Nanobody Design Against a Bacterial Nucleotidyltransferase Domain

The target is a bacterial nucleotidyltransferase domain-containing protein, possibly just one domain of it.

Target sequence: MNIDELKKRLQPVFKKHNIEKVILFGSFARGEASRRSDIDLILVQNTKLRFLDRYDDVLPSFSRALPEWDVDLLIYTPAELKKISNRHFIRQALKEGKVLYESQ

The site spans helices, strands and loops. It includes the target's Arg50, Phe51, Leu52, Asp53, Tyr55, Asp56 and Leu59, along with Asp70, Glu80 and Arg87.

Starting nanobody: QVQLVESGGGLVQAGGSLRLSCAASESLSNIYRVGWFRQAPGPEREFVATIRISDGDTYYRNSVKGRFTISRDNAKNTVYLQMNNMKPEDTAVYYCAAELSSDESPSSLEAYWGQGTQVTVSS

Predicted structure:
């Protein structure tokens, strides 16, 4: 799985679920992924859904788009991401990550 | 406010089983949804499974489907995670998180979290 194929397979998911930004991080972003690696994603979702409902919302679509992969999803609203932008992990993920998708 | 206490963690051999409990300080009838997350060595908690308390509806991450089962016992104010056919990659600290029915907040940063229970799967 390369990044261009990943982007292509996930485009319908991003549009269906009002996702405005997707950041790939971890081993895939560093070019160090193996066939057993998880796909690590930060999803910025424009939603009023409660925190746990977001997983219920998006996971079926991810499972359909990537049936052979396990995905690690960190799902934030834009406001939530702004509140935590100073945390070390978030800064590191934003620094070493690759933007797979960004709506206007 | 609700307090959550996880229990049932420990050491298990690959292929074995454990059952985790998430005991709530108040009635499950006041809880909208419970989720299980886990943190392996690394910076972030990963979603594992969730259950909606009112109807028992469940969702799982792909790697645990068919092996893990989330369930609830209203009489004991407890949510369980039954983990079967465990693998070394399931090794993590497991946390439960809850959202109250009365809570309108959408924030992931303000869910109620337990303290965590260690699960170690040896090969």
């Amino acid at each position: 799985m390369n990044i261009d194929e990943l982007k292509k397979r996930l485009q319908p998911v991003f549009k269906k679920h009002n996702i405005e930004k997707v950041i790939l991080f971890g081993s895939f972003a560093r070019g160090e992924a193996s066939r057993r690696s998880d796909i690590d994603l930060i999803l910025v979702q424009n939603t009023k859904l409660r925190f746990l409902d977001r997983y219920d919302d998006v996971l079926p679509s991810f499972s359909r788009a990537l049936p052979e992969w396990d995905v690690d999803l960190l799902i934030y609203t834009p406001a939530e991401l702004k509140k935590i932008s100073n945390r070390h992990f978030i800064r590191q993920a934003l620094k070493e990550g690759k933007v797979l998708y960004e709506s206007q | 406010q609700v307090q959550l206490v996880e229990s049932g963690g420990g050491l298990v051999q690959a292929g074995g089983s454990l059952r985790l409990s998430c005991a709530a300080s108040e009635s499950l009838s006041n809880i909208y949804r419970v989720g299980w997350f886990r943190q392996a060595p690394g910076p972030e908690r990963e979603f594992v499974a969730t259950i909606r308390i009112s109807d028992g509806d469940t969702y799982y991450r792909n790697s645990v489907k068919g092996r893990f089962t989330i369930s609830r016992d209203n009489a004991k104010n407890t949510v369980y995670l039954q983990m079967n056919n465990m693998k070394p990659e399931d090794t993590a600290v497991y946390y439960c998180a809850a959202e109250l029915s009365s809570d309108e907040s959408p924030s992931s940063l303000e869910a109620y979290w337990g303290q965590g229970t260690q699960v170690t799967v040896s090969s």

Numbering runs sequentially along each chain, without an antibody scheme. Every swap is in the binder, and each candidate is built on and compared with the baseline, the best design so far. All structures and outcomes here are computed predictions, not measurements.

1. Problem: Does p.Tyr32Arg + p.Glu99Leu raise, lower or preserve predicted binding? Solution: It lowers it sharply, and no reliable pose emerges. In the baseline, CDR1's Tyr32 lies against target Arg50 and hydrogen-bonds to target Asp53, while CDR3's Glu99 bonds to the backbone of target Phe51 and Leu52. Disturbing both may unseat the binder.

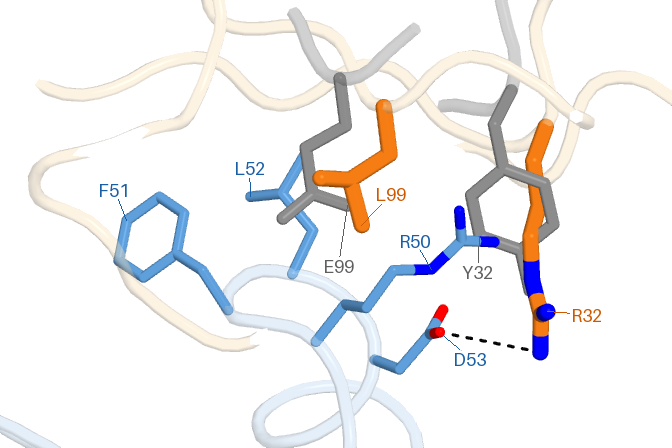
Swaps p.Tyr32Arg + p.Glu99Leu near target Arg50, Phe51, Leu52 and Asp53, with old side chains gray, new ones orange and target residues blue. These views use one predicted model apiece and draw its polar contacts as dashes; the text follows the consensus of the predictions, so the two can differ.

2. Problem: Evaluate the effect of p.Pro106Glu + p.Ser108Leu on affinity. Solution: Predicted affinity decreases. CDR3 loses Pro106's backbone hydrogen bonds to target Phe51 and Arg54, and Ser108's bonds to target Glu80. Neither replacement makes firm contact, perhaps because proline's rigid ring helps shape this loop.

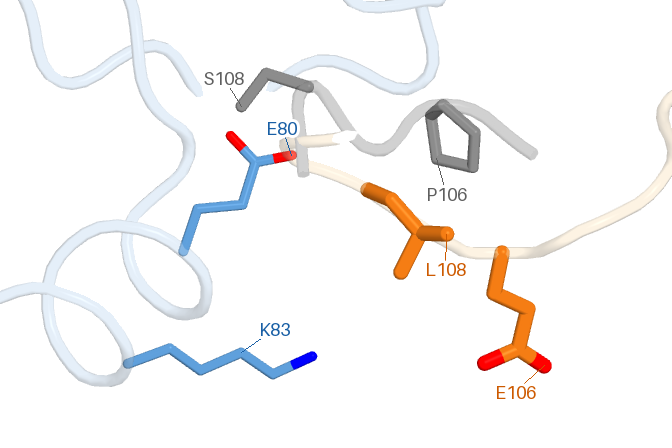
Swaps p.Pro106Glu + p.Ser108Leu near target Glu80 and Lys83, with the old binder laid onto the new pose.

3. Problem: Would p.Thr50Val + p.Tyr59Gly + p.Glu99Leu + p.Ser101Gln damage the interface? Solution: Yes, predicted binding suffers. Val50 gains contact with target Leu52, but CDR2's Gly59 gives up tyrosine's hydrogen bond to target Asp56 and its packing on target Pro60. Leu99 cannot make glutamate's hydrogen bonds, and Gln101 only grazes target Arg50. The losses seem to outweigh the gain.

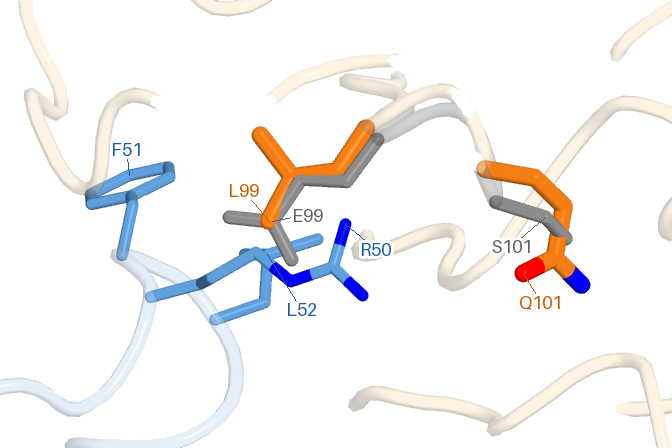
Swaps p.Glu99Leu + p.Ser101Gln near target Arg50, Phe51 and Leu52.

4. Problem: Up, down or flat: where does p.Arg33Tyr + p.Arg52Gln send predicted binding? Solution: Far down, with no dependable pose. Binder Arg33 forms salt bridges with target Asp53 and Asp56 in the baseline, and CDR2's Arg52 sits at the edge of contact. Removing both positive charges plausibly leaves this acidic patch without a partner.

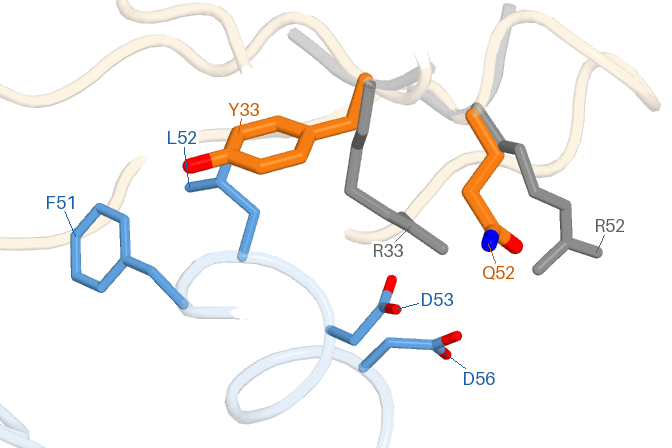
Swaps p.Arg33Tyr + p.Arg52Gln laid onto the baseline pose, near target Leu52, Asp53 and Asp56.

5. Problem: Is p.Leu100Asp + p.Ser108Leu a good or bad idea for binding? Solution: Bad, as modelled; binding drops steeply. Asp100 keeps the backbone bond to target Arg50. Leu108 rests on target Phe51 and Tyr76 but lacks serine's side-chain bond to target Glu80, and binder Tyr59 loses its bond to target Asp56. These changes hardly explain so large a fall.

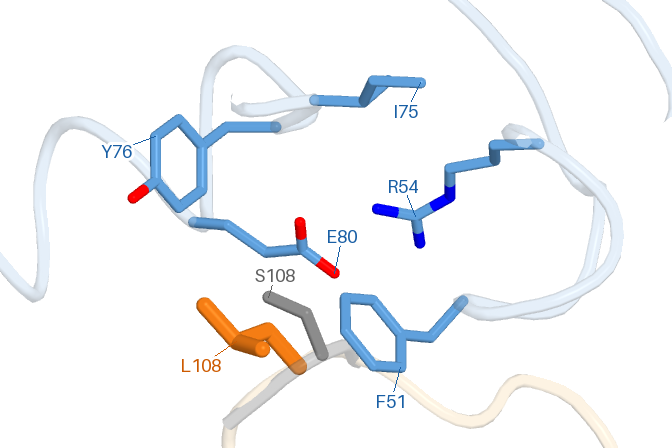
Swap p.Ser108Leu near target Phe51, Tyr76 and Glu80.

6. Problem: Indicate whether p.Tyr32His + p.Glu99Ile raises, lowers or preserves binding. Solution: It roughly preserves predicted binding. His32 keeps a polar ring in place, hydrogen-bonding to target Arg50 as well as Asp53. Ile99 loses glutamate's hydrogen bonds but still packs against target Arg50 and Leu52. Glu99 is therefore replaceable, at least alongside His32.

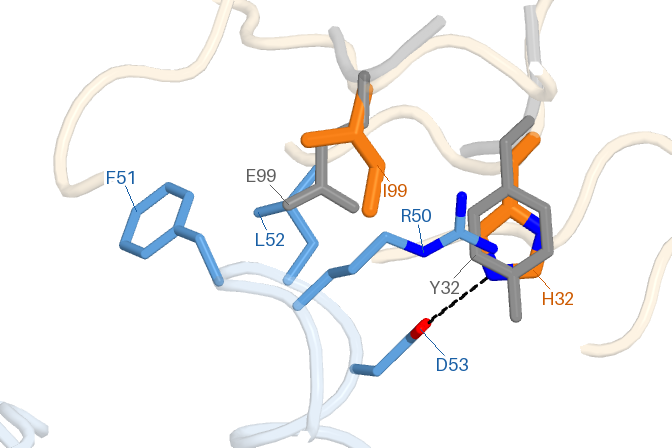
Swaps p.Tyr32His + p.Glu99Ile near target Arg50, Phe51, Leu52 and Asp53.

7. Problem: What does p.Tyr59Trp + p.Glu99Ile + p.Ser101Arg + p.Ala111Asp do to affinity? Solution: Predicted affinity decreases greatly, and no trustworthy pose is found. Asp111 puts a charge where alanine touches the hydrophobic target Phe51, Arg101 adds positive charge near target Arg50, and Trp59 adds bulk by target Asp56. Any of these could contribute.

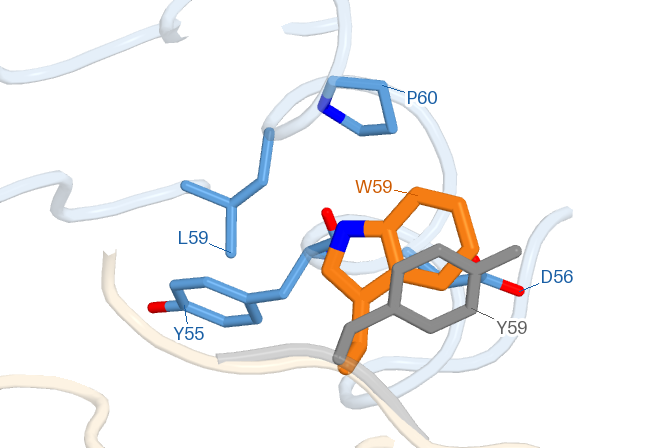
Swap p.Tyr59Trp laid onto the baseline pose, near target Tyr55, Asp56, Leu59 and Pro60.

8. Problem: Does p.Arg33Gln + p.Thr50Gln + p.Arg52Tyr + p.Pro106Val harm the interface? Solution: Yes, predicted binding suffers badly, with no credible pose. As in candidate 4, both binder arginines near target Asp56 are gone. The proline that bonds to target Phe51 goes too, so the cause cannot be singled out.

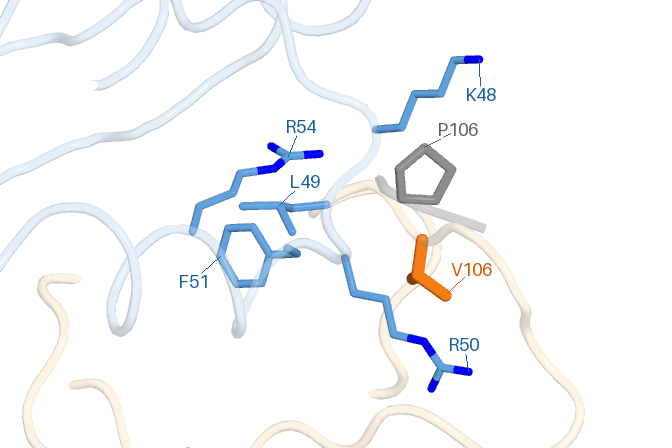
Swap p.Pro106Val near target Arg50, Phe51 and Arg54.

9. Problem: Answer up, down or flat: how does p.Arg33Ala + p.Asp103Glu affect predicted binding? Solution: Up. Ala33 still touches target Leu52, and although Arg33's salt bridges vanish, binder Arg52 now pairs with target Asp56. CDR3's Glu103 keeps its backbone bond to target Arg50, which gains a salt bridge from binder Glu99, while binder Ser108 lets go of target Glu80. One arginine may be enough for the acidic patch. This becomes the baseline.

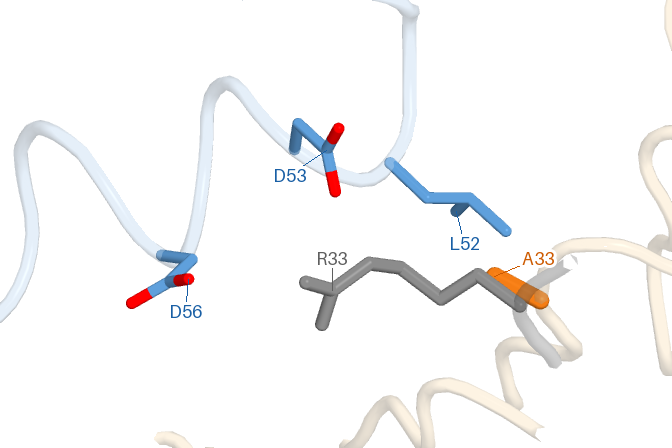
Swap p.Arg33Ala near target Leu52, Asp53 and Asp56.

10. Problem: Good idea or bad idea: p.Ala33Lys + p.Leu100Tyr? Solution: Neither, really; modelled binding holds about steady. Lys33 forms salt bridges with target Asp53 and Asp56, but binder Arg52 and Tyr59 lose their bonds to the latter, suggesting a mere exchange of partners. Tyr100 retains the backbone bond to target Arg50. The baseline keeps Ala33.

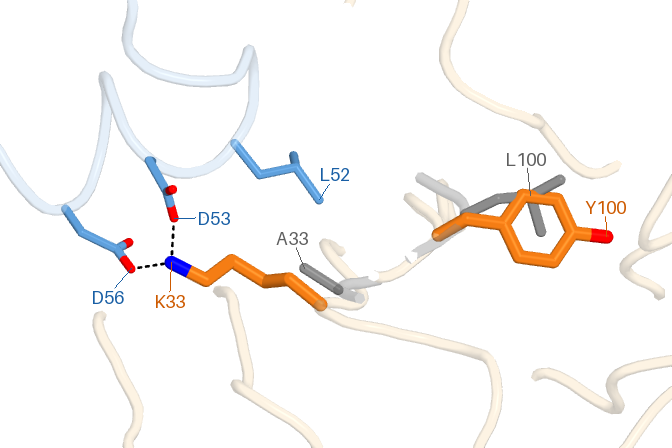
Swaps p.Ala33Lys + p.Leu100Tyr near target Leu52, Asp53 and Asp56.

11. Problem: Is binding raised, lowered or preserved by p.Glu99Asn + p.Ser107Gly + p.Ser108Glu + p.Glu110Asp? Solution: Predicted binding is lowered. The shorter, neutral Asn99 loses the salt bridge to target Arg50 and the bond to target Phe51, and Gly107 no longer packs against target Glu80. Glu108 gains a salt bridge with target Arg87, apparently too little to compensate. Position 110 makes no lasting contact either way.

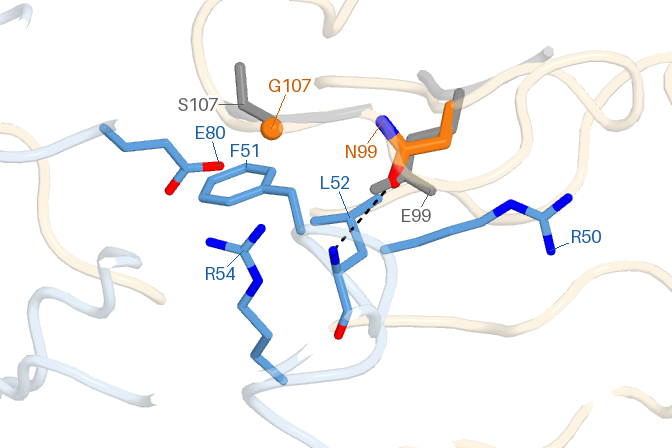
Swaps p.Glu99Asn + p.Ser107Gly near target Arg50, Phe51, Leu52 and Glu80.

12. Problem: Evaluate how p.Tyr59Asn + p.Leu109Glu affects affinity. Solution: Predicted affinity increases. Asn59 trades tyrosine's contacts with target Asp56 for packing against target Leu59. CDR3's Glu109 trades leucine's packing on target Lys83 and Ile84 for a salt bridge with target Arg87. An acid plausibly suits this basic edge, though either swap could drive the gain. Both enter the baseline.

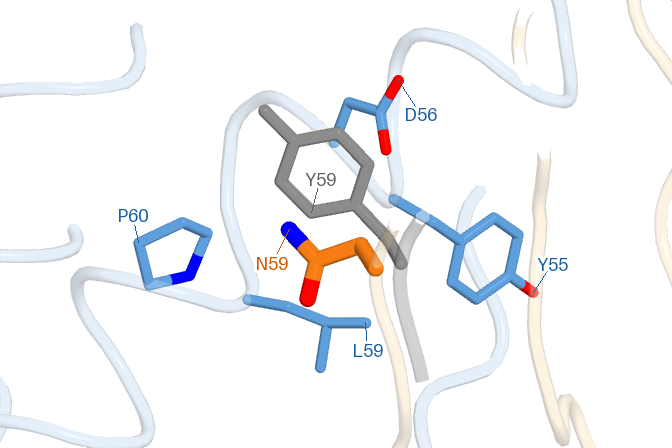
Swap p.Tyr59Asn near target Tyr55, Asp56, Leu59 and Pro60.

13. Problem: Would p.Tyr32Trp + p.Thr50Arg + p.Ser101Tyr + p.Glu109Asp damage the interface? Solution: No, predicted binding roughly holds. Trp32, Tyr101 and Asp109 reproduce their predecessors' contacts. The binder's new Arg50 pairs with target Asp53 and Asp56, but binder Glu99 and Leu100 lose their polar links to the target's Arg50. These changes may cancel, and the baseline stands.

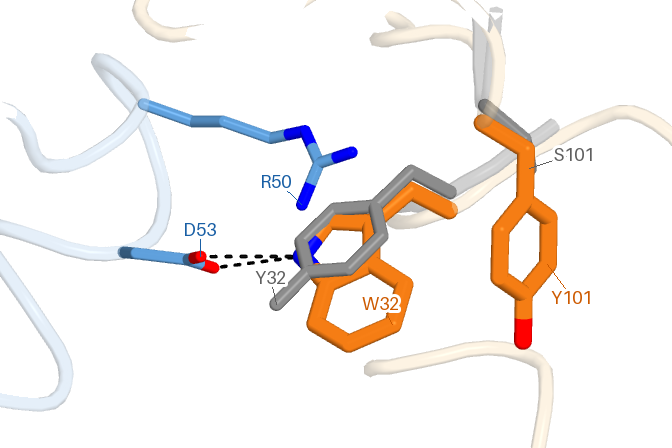
Swaps p.Tyr32Trp + p.Ser101Tyr near target Arg50 and Asp53.

14. Problem: Up, down or flat: what is the prediction for p.Gly35Val + p.Glu103Gly? Solution: Far down, without a reliable pose. CDR1's Gly35 just brushes target Leu52, so a branched side chain may not fit there. Glycine at 103 could also loosen the backbone that bonds to target Arg50.

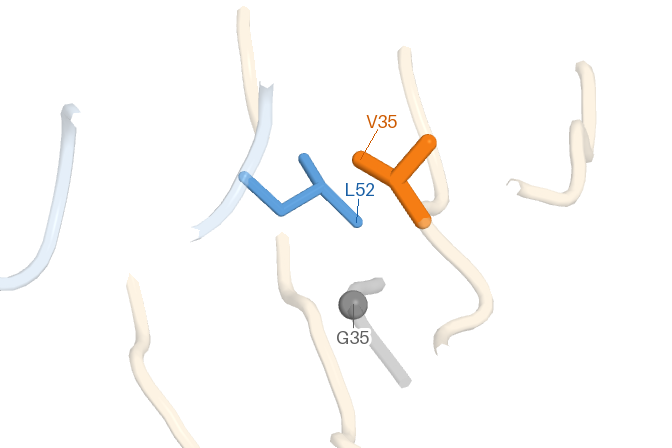
Swap p.Gly35Val near target Leu52.

15. Problem: How about p.Gly35Asn + p.Ser108Arg, good or bad for binding? Solution: Bad in the model; binding drops sharply. Asn35 now presses on target Leu52, while binder Ala33 loses that contact. Arg108 lies against target Phe51 and Tyr76, and binder Glu109 switches from target Arg87 to Lys83. The added bulk may displace better contacts.

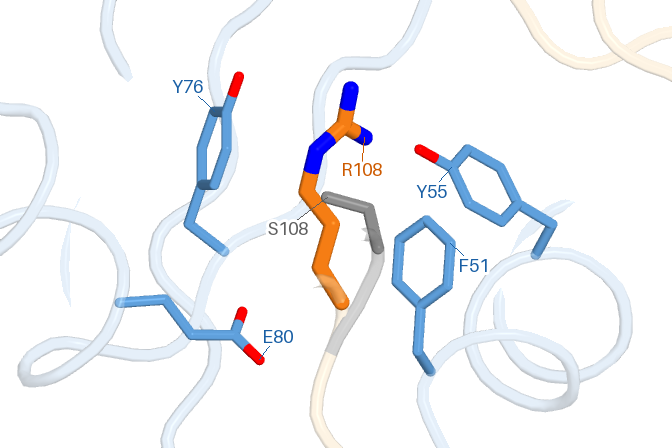
Swap p.Ser108Arg near target Phe51, Tyr55, Tyr76 and Glu80.

16. Problem: Does p.Tyr32Ser + p.Asp57Glu + p.Leu100Phe + p.Glu103Thr raise, lower or preserve binding? Solution: It lowers predicted binding. Ser32 lacks the ring that covers target Arg50 and reaches target Asp53. Phe100 loses the backbone bond to target Arg50, though Thr103 keeps its own. Glu57 escapes a like-charge contact with target Asp56, but the weaker hold on target Arg50 probably matters more.

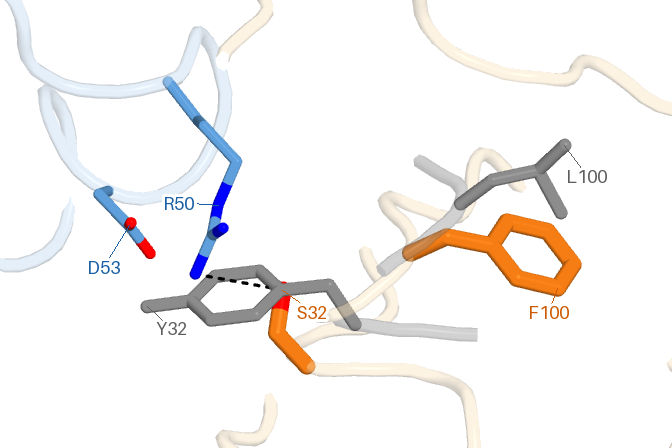
Swaps p.Tyr32Ser + p.Leu100Phe near target Arg50 and Asp53.

17. Problem: Assess the effect of p.Asn59Gln + p.Glu103Asp + p.Ser105Asn + p.Ser108Glu on affinity. Solution: Predicted affinity increases. The longer Gln59 reaches target Asp56 and Pro60 as well as Leu59. Asp103 and Glu108 maintain the contacts with target Arg50 and Phe51, respectively, while Asn105 loses serine's bond to the backbone of target Lys48. Broader packing at 59 is a plausible explanation, though it is not tested alone. All four swaps join the baseline.

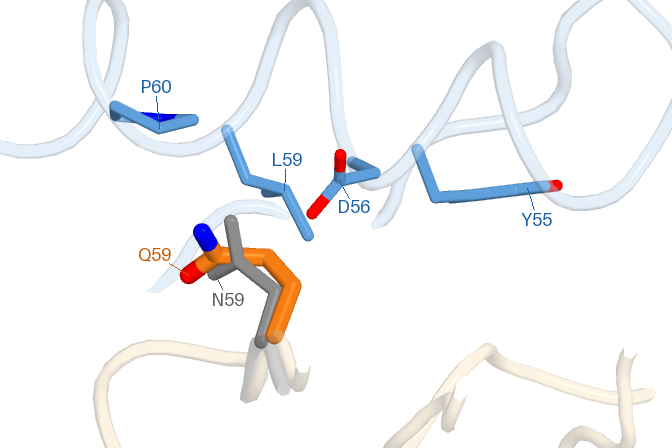
Swap p.Asn59Gln near target Tyr55, Asp56, Leu59 and Pro60.

18. Problem: Does p.Gly35Ala + p.Glu99Tyr + p.Leu100Asp + p.Asp103Trp hurt the interface? Solution: Yes, predicted binding suffers greatly, and the pose shifts. Tyr99 touches target Phe51 but loses glutamate's polar bonds, and positions 100 and 103 release target Arg50. Binder Tyr32 finds new contacts, but framework Phe37 leaves target Phe51 and Leu52, suggesting that the hydrophobic center has come apart.

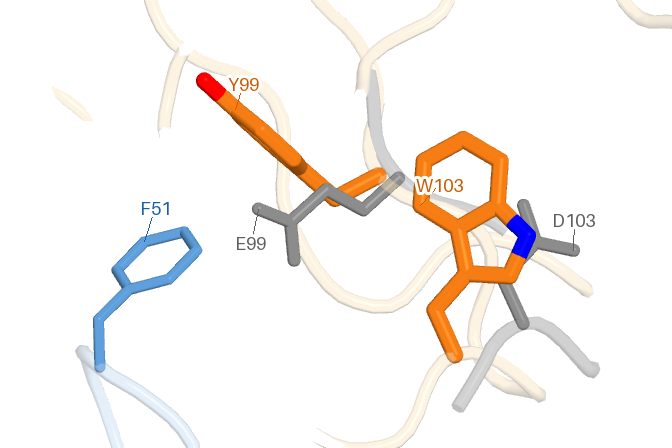
Swaps p.Glu99Tyr + p.Asp103Trp near target Phe51, with the old binder laid onto the new pose.

19. Problem: Answer up, down or flat: how does p.Tyr32Asn + p.Arg52Glu + p.Glu99Pro + p.Leu100Phe affect predicted binding? Solution: Far down, with no dependable pose. Glu52 puts a negative charge where arginine pairs with target Asp53 and Asp56, probably causing repulsion. Asn32 and Pro99 also remove the ring and the acid that hold target Arg50.

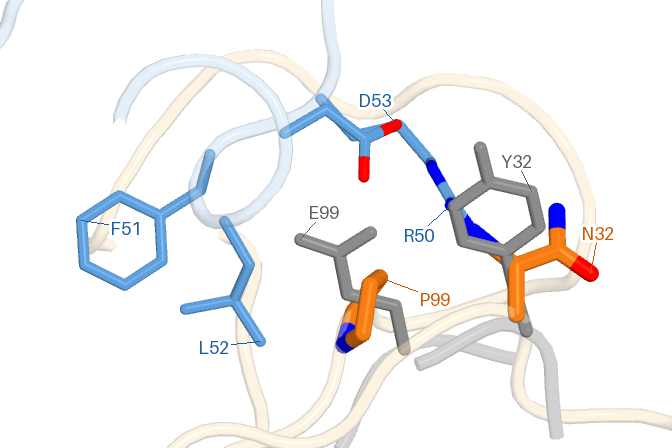
Swaps p.Tyr32Asn + p.Glu99Pro near target Arg50, Phe51, Leu52 and Asp53.

The best design is candidate 17, which has a confidently modelled interface and is predicted to bind far better than the start. Its net changes are p.Arg33Ala + p.Tyr59Gln + p.Ser105Asn + p.Ser108Glu + p.Leu109Glu.

Final nanobody: QVQLVESGGGLVQAGGSLRLSCAASESLSNIYAVGWFRQAPGPEREFVATIRISDGDTQYRNSVKGRFTISRDNAKNTVYLQMNNMKPEDTAVYYCAAELSSDENPSEEEAYWGQGTQVTVSS

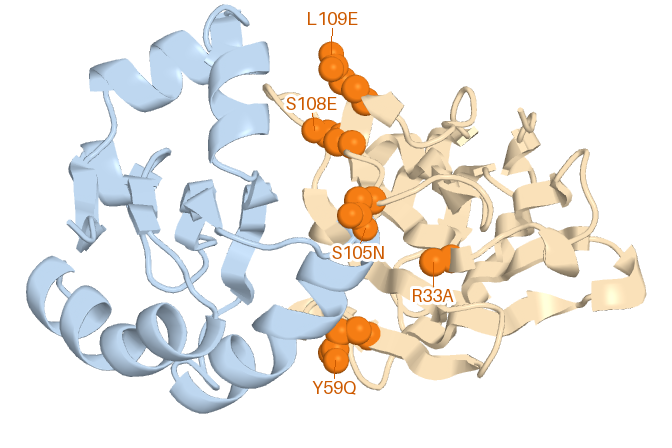
The whole final complex, with the target pale blue, the binder pale orange and side chains that differ from the start shown as orange spheres.

What does this target want? The predictions favor aromatic cover for its Phe51, Leu52, Tyr55 and Leu59, supplied by the binder's framework Phe37, Phe47 and Trp113. Framework Arg61, Asn62 and Ser63 engage target Asp70. None of these binder positions is varied here.

Around target Arg50, the predictions favor a ring that can hydrogen-bond at binder position 32, along with CDR3 backbone bonds from 100, 101 and 103 and proline at 106. Glu99 supplies a salt bridge and hydrogen bonds, although isoleucine is tolerated once. Target Asp53 and Asp56 call for a positive partner, and binder Arg52 serves well beside a small Ala33, with no clear gain from further positive charge. Glutamine at binder position 59 packs along the helix, and an acid at 109 meets target Arg87.

The predictions argue against replacing binder Arg52, enlarging Gly35, losing the ring at 32 or the proline at 106, and placing aspartate at 100 or leucine or arginine at 108. Every candidate carries several swaps, so these preferences remain inferences from combinations.